The target is a TnsA endonuclease N-terminal domain-containing protein from Arcobacteraceae.

Target sequence: MNQRKIKKSHISVSGYFSSYKSKRQINFESKLEHDFYLILEFDKTVKSYQEQPFKIYYTYQERKRRYTPDTLVNYIDGTQKVFEVKPIFKIQNDIELQEKIELQKQKIKEEKNLELCIFTDVDIDKIYMDNIKIIYNFAFIKENKEIQDKIKNELFKLNIQIPIKELLDKITNNQSDRLKYIPYVWNLVFNNLESIDFTKKITMASIINPKGLK

Starting minibinder sequence: MKISKEEAERVVKEALEDYDPDKDYESALELAKEVFRRLGIKVDNPGPYLPFFMEPESFNELMDFLEELASEQQ

Here is the predicted structure of the unmutated complex.
Amino acid sequence: MNQRKIKKSHISVSGYFSSYKSKRQINFESKLEHDFYLILEFDKTVKSYQEQPFKIYYTYQERKRRYTPDTLVNYIDGTQKVFEVKPIFKIQNDIELQEKIELQKQKIKEEKNLELCIFTDVDIDKIYMDNIKIIYNFAFIKENKEIQDKIKNELFKLNIQIPIKELLDKITNNQSDRLKYIPYVWNLVFNNLESIDFTKKITMASIINPKGLK
Amino acid sequence: MKISKEEAERVVKEALEDYDPDKDYESALELAKEVFRRLGIKVDNPGPYLPFFMEPESFNELMDFLEELASEQQ
């Protein structure tokens, strides 16, 4: 038992990601894949995505190779892209992988008329990534129309930019009630990504903008 | 169970020695879990409270919440 657990600690993290856009769980096999899926959930230009969408075959060093891209992304404008998700250090230090990627790009373009893009850890803005991890905790909140309407109505009445903590003060004078409203404030942000500045660390002092609601 | 503000403040300051909430999401999550564990506060999802740990002016408000949460779990 413990020896297998120790050996598995050297293996990439894996698990299930609850996708809001797909309404299903998606298996991920690394932290970078998890982070990529989460970025797709917060990208308003992304309509849907699916893991391991197809296989292609190509020849490398006189051997037939099979390749399955990590993710197919469907955009709202009707365009599509496929992604390979891989840490930059694995690509930088592996000439054979670099050559294989170029062949894979070429083959996918020829057979599917799709662009193969490479997503790496260098594509991640740390502040943005931390913010969407916080906010995604509230993507699957139980509906409470009374609380949700009260928050929206207060924001529309104020019609000004306001810190989250001050918004809560205007909604209720009762400290125990603040605990009930906080998750729904963050859920409102999840459903209205333009209501808050994701380029700055999200805190209780973060400014929510009523003009970003809809 | 009842927690003084002085005990809550001490626990948070001690946990900050091991966890930096400004480093990344995982560090903030681990800080919150450790604080709740040391204070005996049972929280199923620490997510709602992470923004309190990331903003210094919210620290006193967090202390009030921790006292209230501990009181409710008795």

All structures and effects described here come from comparing computational predictions, and none has been measured.

## Variant 1

When p.Tyr25Glu and p.Glu55Ser are introduced into the starting binder, the first working design, predicted binding declines. Tyr25, in helix 2, lies against target Asp130, Lys133 and Ile134 and hydrogen-bonds to Asn137 and the Asp130 backbone. Glutamate would replace its ring with a negative charge beside an aspartate. Serine, in turn, cannot keep the salt bridge from loop residue Glu55 to target Lys165. The variant has no reliable docked position, so these explanations are inferences.

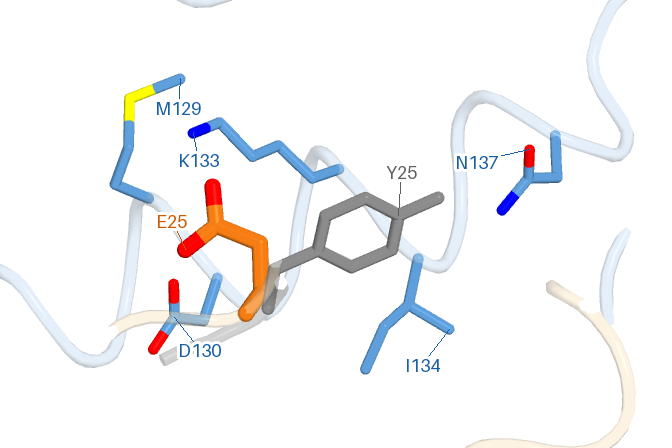
Mutation p.Tyr25Glu, overlaid on the earlier pose near target Asp130, Lys133, Ile134 and Asn137, with the old side chain gray, the new one orange and target residues blue. Dashes in these pictures mark polar contacts in a single prediction; some don't hold up in repeat predictions, and the text doesn't count them.

## Variant 2

For p.Lys23Asp, p.Asp24Thr and p.Phe52Trp together, the predicted trend in binding is steeply downward. In the working design, loop residue Lys23 makes a backbone hydrogen bond with target Lys126, Asp24 only grazes the target, and Phe52 in helix 3 rests on target Ile182 and Met204. Tryptophan may be too bulky for that hydrophobic site, but the variant cannot be placed with confidence and no mutation can be singled out.

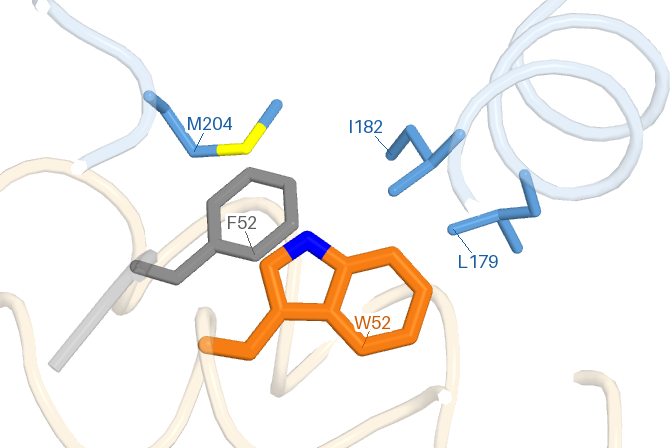
Mutation p.Phe52Trp with target Leu179, Ile182 and Met204.

## Variant 3

Carrying p.Tyr49Glu, p.Glu55Asp and p.Glu68Tyr, the modelled complex appears much less stable than that of the working design, and its geometry is uncertain. Tyr49 in helix 3 lies at the edge of target Leu179, an unpromising neighbour for a charge. Glu68 in helix 4 fits against target Gln175 and Ser176 and hydrogen-bonds to the latter's backbone, an arrangement a large ring may disturb. Aspartate 55 keeps its charge but has less reach.

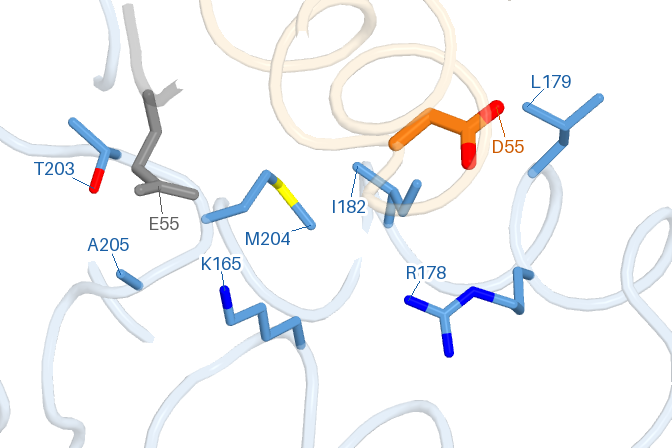
Mutation p.Glu55Asp, overlaid on the earlier pose near target Lys165, Thr203 and Ala205.

## Variant 4

With p.Lys23Leu, p.Phe52Tyr and p.Glu68Lys in the working design, predicted binding weakens. No dependable pose emerges. Lysine 68 cannot accept a hydrogen bond from the target Ser176 backbone as glutamate can, which is one possible cause. The other mutations put a hydrophobic side chain in the loop by target Lys126 and add a hydroxyl to the ring beside target Ile182 and Met204.

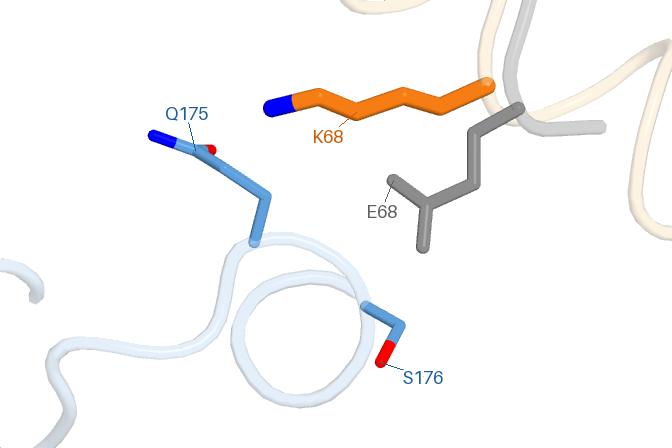
Mutation p.Glu68Lys, overlaid on the earlier pose beside target Gln175 and Ser176.

## Variant 5

The pair p.Ser58Trp and p.Phe65Asn sends predicted binding sharply downward. The small loop residue Ser58 sits on target Met204, while Phe65 in helix 4 covers target Arg178, Leu179 and Ile182. Tryptophan could crowd the first site, and polar asparagine is a poor match for the largely hydrophobic second. The model finds no convincing placement with which to check either idea.

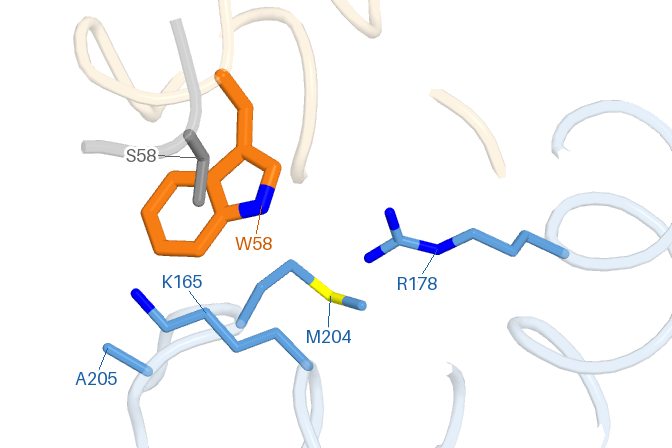
Mutation p.Ser58Trp with target Lys165, Arg178, Met204 and Ala205.

## Variant 6

Carrying p.Pro48Trp and p.Glu55Asp, the complex is predicted to be far more stable, and this variant becomes the working design. Pro48 in helix 3 touches target Phe138 and Pro183. Tryptophan keeps those contacts, extends to Asn137 and Ile141, and hydrogen-bonds to the Asn137 backbone, so its broad ring probably fills surface that proline leaves uncovered. Asp55 retains target Lys165 and Thr203 but releases Ala205, and binder Pro51 gains a main-chain hydrogen bond with target Met204. Since Asp55 also occurs in variant 3, tryptophan is the likelier contributor, although it is not tested alone.

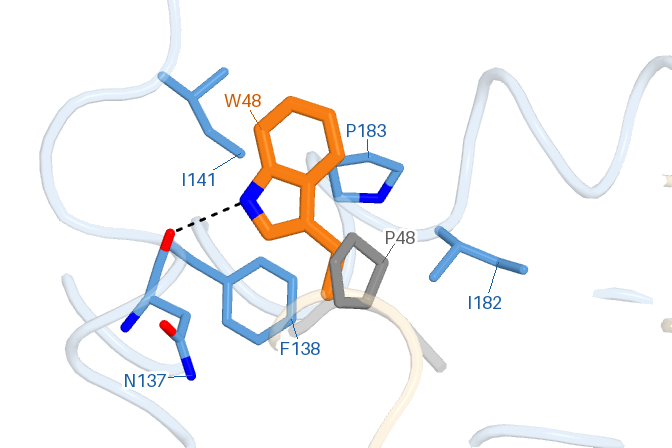
Mutation p.Pro48Trp with target Asn137, Phe138, Ile141 and Pro183.

## Variant 7

When p.Lys23Glu and p.Phe65Val are introduced, predicted binding improves, and both are carried forward. Glu23 preserves the backbone hydrogen bond with target Lys126, and its negative charge may suit that neighbour, although no salt bridge appears. Phe65 by now packs only against target Leu179, a contact that the smaller but still hydrophobic valine maintains. Elsewhere, binder Asn45 gains a hydrogen bond to the target Asn137 backbone.

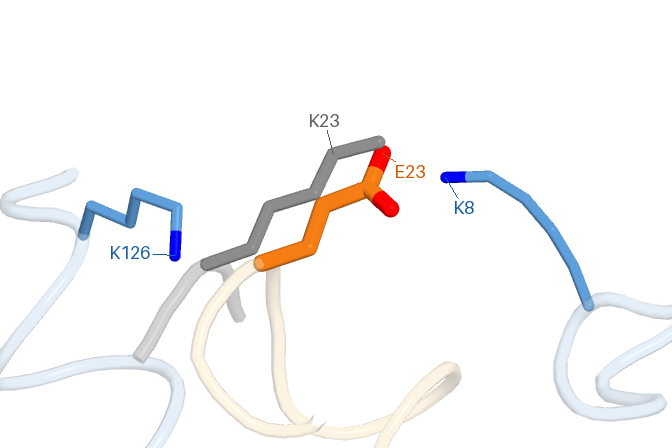
Mutation p.Lys23Glu with target Lys8 and Lys126.

## Variant 8

For p.Tyr19Trp, p.Trp48Pro and p.Asp55Glu, the computed direction of binding is strongly downward, and the pose becomes unreliable. Loop residue Tyr19 only brushes target Arg4, while Asp55 rests on target Thr203. The other two mutations undo variant 6, removing the tryptophan that spans target Asn137, Phe138, Ile141 and Pro183. This supports the value of Trp48 and Asp55 as a pair, though position 19 may contribute.

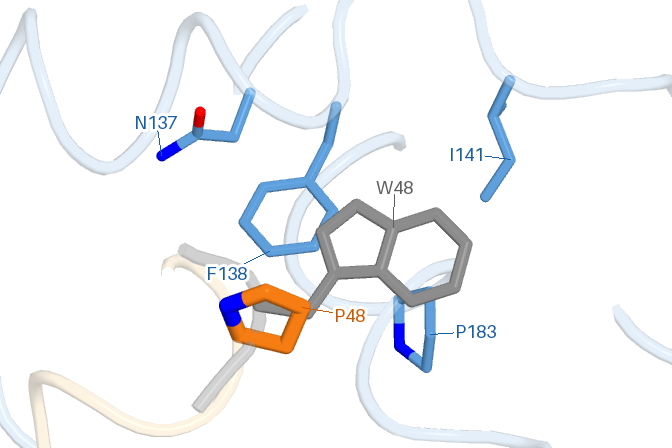
Mutation p.Trp48Pro with target Asn137, Phe138, Ile141 and Pro183.

## Variant 9

Carrying p.Glu23Leu, p.Glu61Leu and p.Asp64Ile, the modelled complex appears far less stable than that of the working design. Leu23 keeps the backbone bond with target Lys126. In helix 4, Leu61 trades a salt bridge with target Arg178 for packing, and Ile64 settles against target Gln175, which aspartate scarcely reaches. Binder Glu57 gains a salt bridge to target Lys165, yet this apparently cannot offset placing hydrophobic groups, instead of acids, against polar and basic residues.

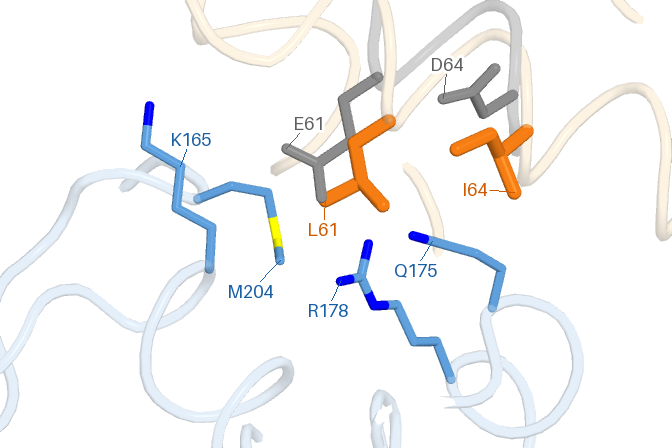
Mutations p.Glu61Leu and p.Asp64Ile with target Lys165, Gln175, Arg178 and Met204.

## Variant 10

Introducing p.Phe52Tyr, p.Met54Leu and p.Gln73Ser strengthens predicted binding, giving a new working design. Tyr52 sits on target Ile182 and Met204 as phenylalanine does, so the ring is tolerated here despite the result of variant 4. Leu54 in helix 3 keeps target Ile134 and picks up Thr203, while giving up packing and a backbone hydrogen bond with Lys201. Its branched shape may fit this site better. Position 73 has no persistent contact either way. Binder Asn45 adds a hydrogen bond to target Asn137, and Asp55 regains its salt bridge with target Lys165.

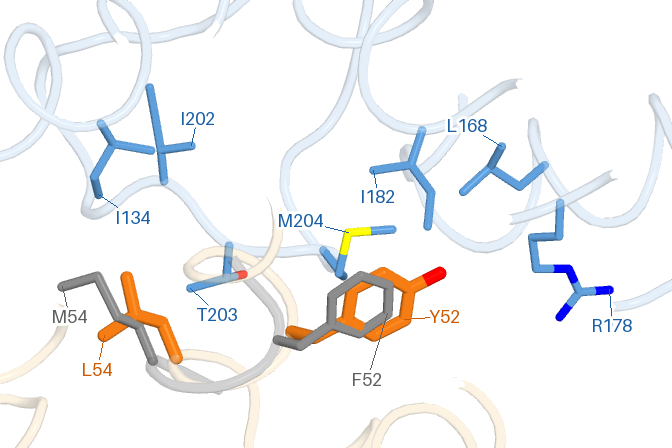
Mutations p.Met54Leu and p.Phe52Tyr with target Ile134, Ile182, Thr203 and Met204.

## Variant 11

For p.Asp24Ser, p.Glu26Asp and p.Asp44Glu, predicted binding shows no clear movement, and the working design stays. Glu26 in helix 2 forms a salt bridge with target Lys133 but also lies near the like charge of Asp130. The shorter aspartate leaves both and just reaches target Lys31, so lost attraction and relieved repulsion may cancel. Loop positions 24 and 44 remain marginal and out of steady contact, respectively.

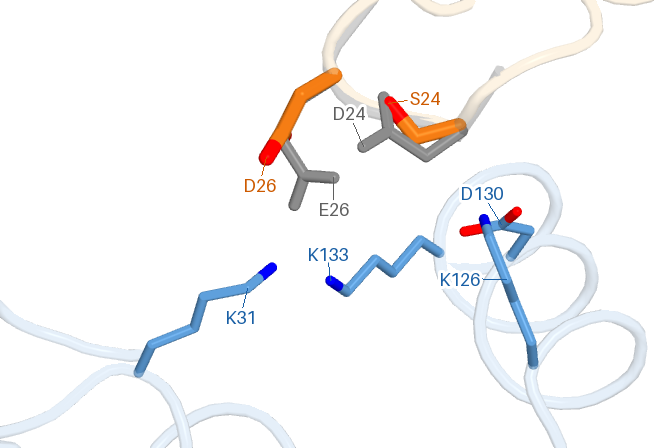
Mutations p.Glu26Asp and p.Asp24Ser with target Lys31, Lys126, Asp130 and Lys133.

## Variant 12

Carrying p.Leu54Lys, p.Glu57Val and p.Leu69Ile, the complex is predicted to be much less stable. Lys54 exchanges target Thr203 for Lys201 and stays against Ile134, placing a positive charge between a like charge and a hydrophobic residue, which is probably unfavorable. Val57 packs against target Met204, whereas glutamate lies loosely by Lys165, and Ile69 in helix 4 retains target Leu179. Binder Asn45 loses packing and a hydrogen bond with target Asn137, and Val65 loses Leu179, suggesting a wider disturbance.

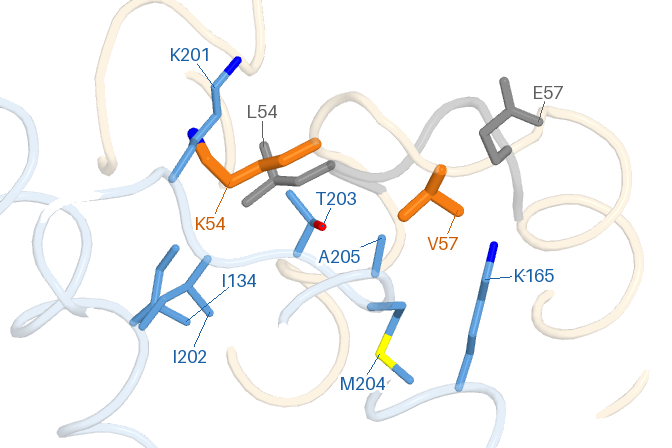
Mutations p.Leu54Lys and p.Glu57Val with target Ile134, Lys165, Lys201, Thr203 and Met204.

## Variant 13

When p.Asp64Asn and p.Glu72Gln are introduced, predicted binding holds steady, and neither is retained. Both replace a helix 4 acid with its amide. Position 64 still only skims target Gln175, and position 72 target Ser176 and Leu179, so these charges seem dispensable. Binder Glu61 recovers a salt bridge with target Arg178, without evident benefit.

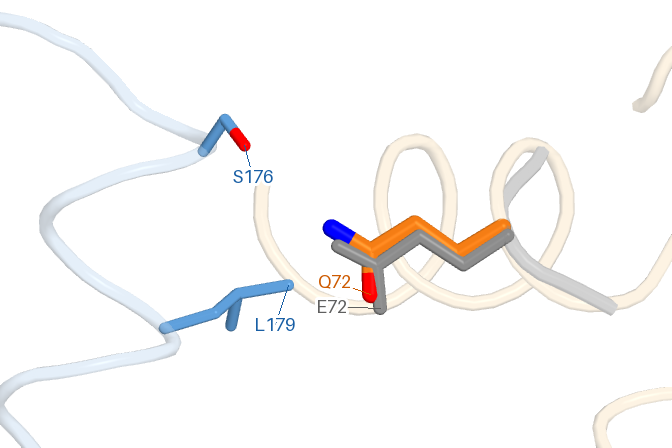
Mutation p.Glu72Gln with target Ser176 and Leu179.

## Variant 14

With p.Asp24Ser and p.Glu72Gln, the predicted trend in binding is flat, leaving the working design in place. Ser24 is as peripheral to target Lys126 and Asp130 as aspartate is, and Gln72 again has little hold on the target. Binder Leu54 adds packing against target Lys201, to no apparent effect.

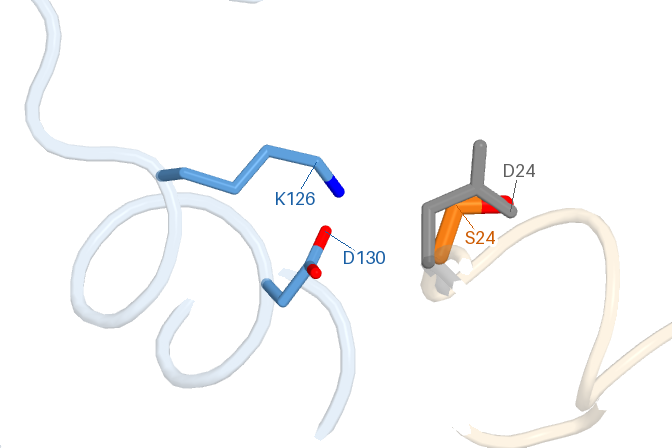
Mutation p.Asp24Ser with target Lys126 and Asp130.

## Variant 15

Carrying p.Asp24Ser, p.Glu26Asp and p.Met63Leu, the modelled complex appears less stable than that of the working design. Ser24 stays peripheral, and Asp26 forms a salt bridge with target Lys31 in place of Lys133. Binder Leu54 gains target Lys201, but Glu23 loses its backbone bond with target Lys126. Variant 11 tolerates the first two mutations, which casts suspicion on Leu63 in helix 4. That position has no steady target contact, however, so any effect would be indirect.

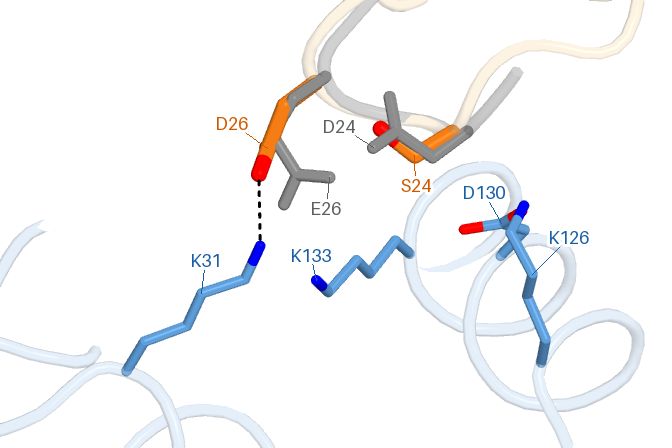
Mutations p.Glu26Asp and p.Asp24Ser with target Lys31, Lys126, Asp130 and Lys133.

## Variant 16

Adding p.Glu57Asp and p.Asp64Asn leaves predicted binding about the same, and the working design is kept. Loop position 57 remains acidic and at the fringe of target Lys165, while position 64 remains polar beside target Gln175. Such conservative changes at slight contacts probably alter little.

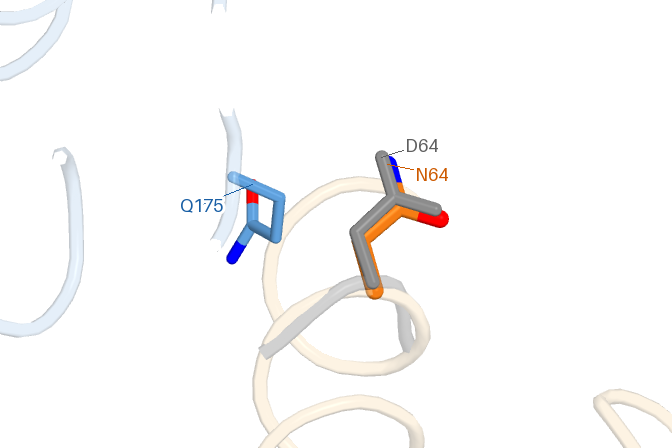
Mutation p.Asp64Asn with target Gln175.

## Variant 17

For p.Asp64Asn and p.Gln74Asn, computed binding moves in neither direction, and the mutations are not adopted. Asn64 once more hardly engages target Gln175, and the binder's C-terminal residue 74 makes no lasting contact with either amide.

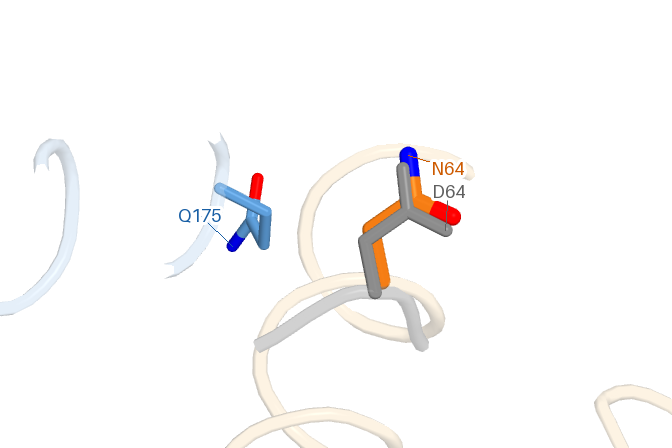
Mutation p.Asp64Asn beside target Gln175.

## What the predictions favor

The best design is variant 10, which carries p.Lys23Glu, p.Pro48Trp, p.Phe52Tyr, p.Met54Leu, p.Glu55Asp, p.Phe65Val and p.Gln73Ser. Its interface is modelled with confidence, and its predicted binding is far better than that of the starting design.

Final sequence: MKISKEEAERVVKEALEDYDPDEDYESALELAKEVFRRLGIKVDNPGWYLPYFLDPESFNELMDVLEELASESQ

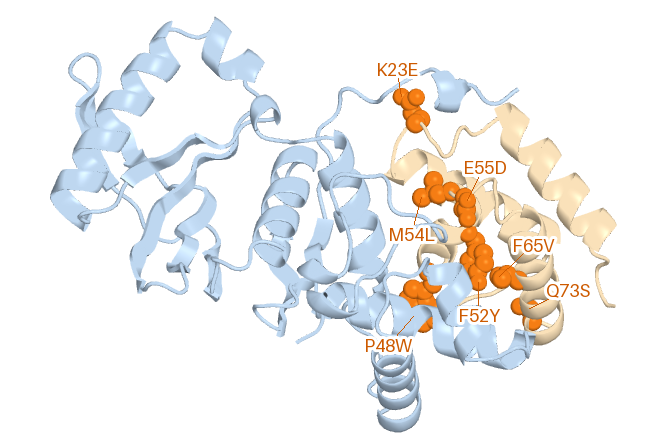
The whole final complex, with the target pale blue, the binder pale orange and side chains that differ from the start as orange spheres.

The predictions favor a largely hydrophobic centre built on binder helix 3. Tryptophan at 48 covers target Phe138, Ile141 and Pro183, Pro51 meets Trp186 and Met204, a single aromatic ring at 52 lies on Ile182 and Met204, and leucine at 54 packs against Ile134 and Thr203. On one side, binder Tyr25 and Asn45 hydrogen-bond to target Asn137. On the other, aliphatic residues at 65 and 69 cover target Leu179.

Around this centre, the favored design presents acids to target lysines, with Asp22 at Lys201, Glu23 near Lys126, Glu26 at Lys133 and Asp55 at Lys165, while Glu68 rests against target Gln175 and Ser176. Binder positions 24, 44, 64, 72 and 74 accept the polar replacements tried.

Because mutations are always combined, the cautions are provisional. The predictions argue against a charge at binder position 25 or 54, tryptophan at 52 or 58, a polar residue at 65, replacing Glu68 with tyrosine or lysine, hydrophobic substitutions for the acids at 23, 57, 61 and 64, and a return to proline at 48.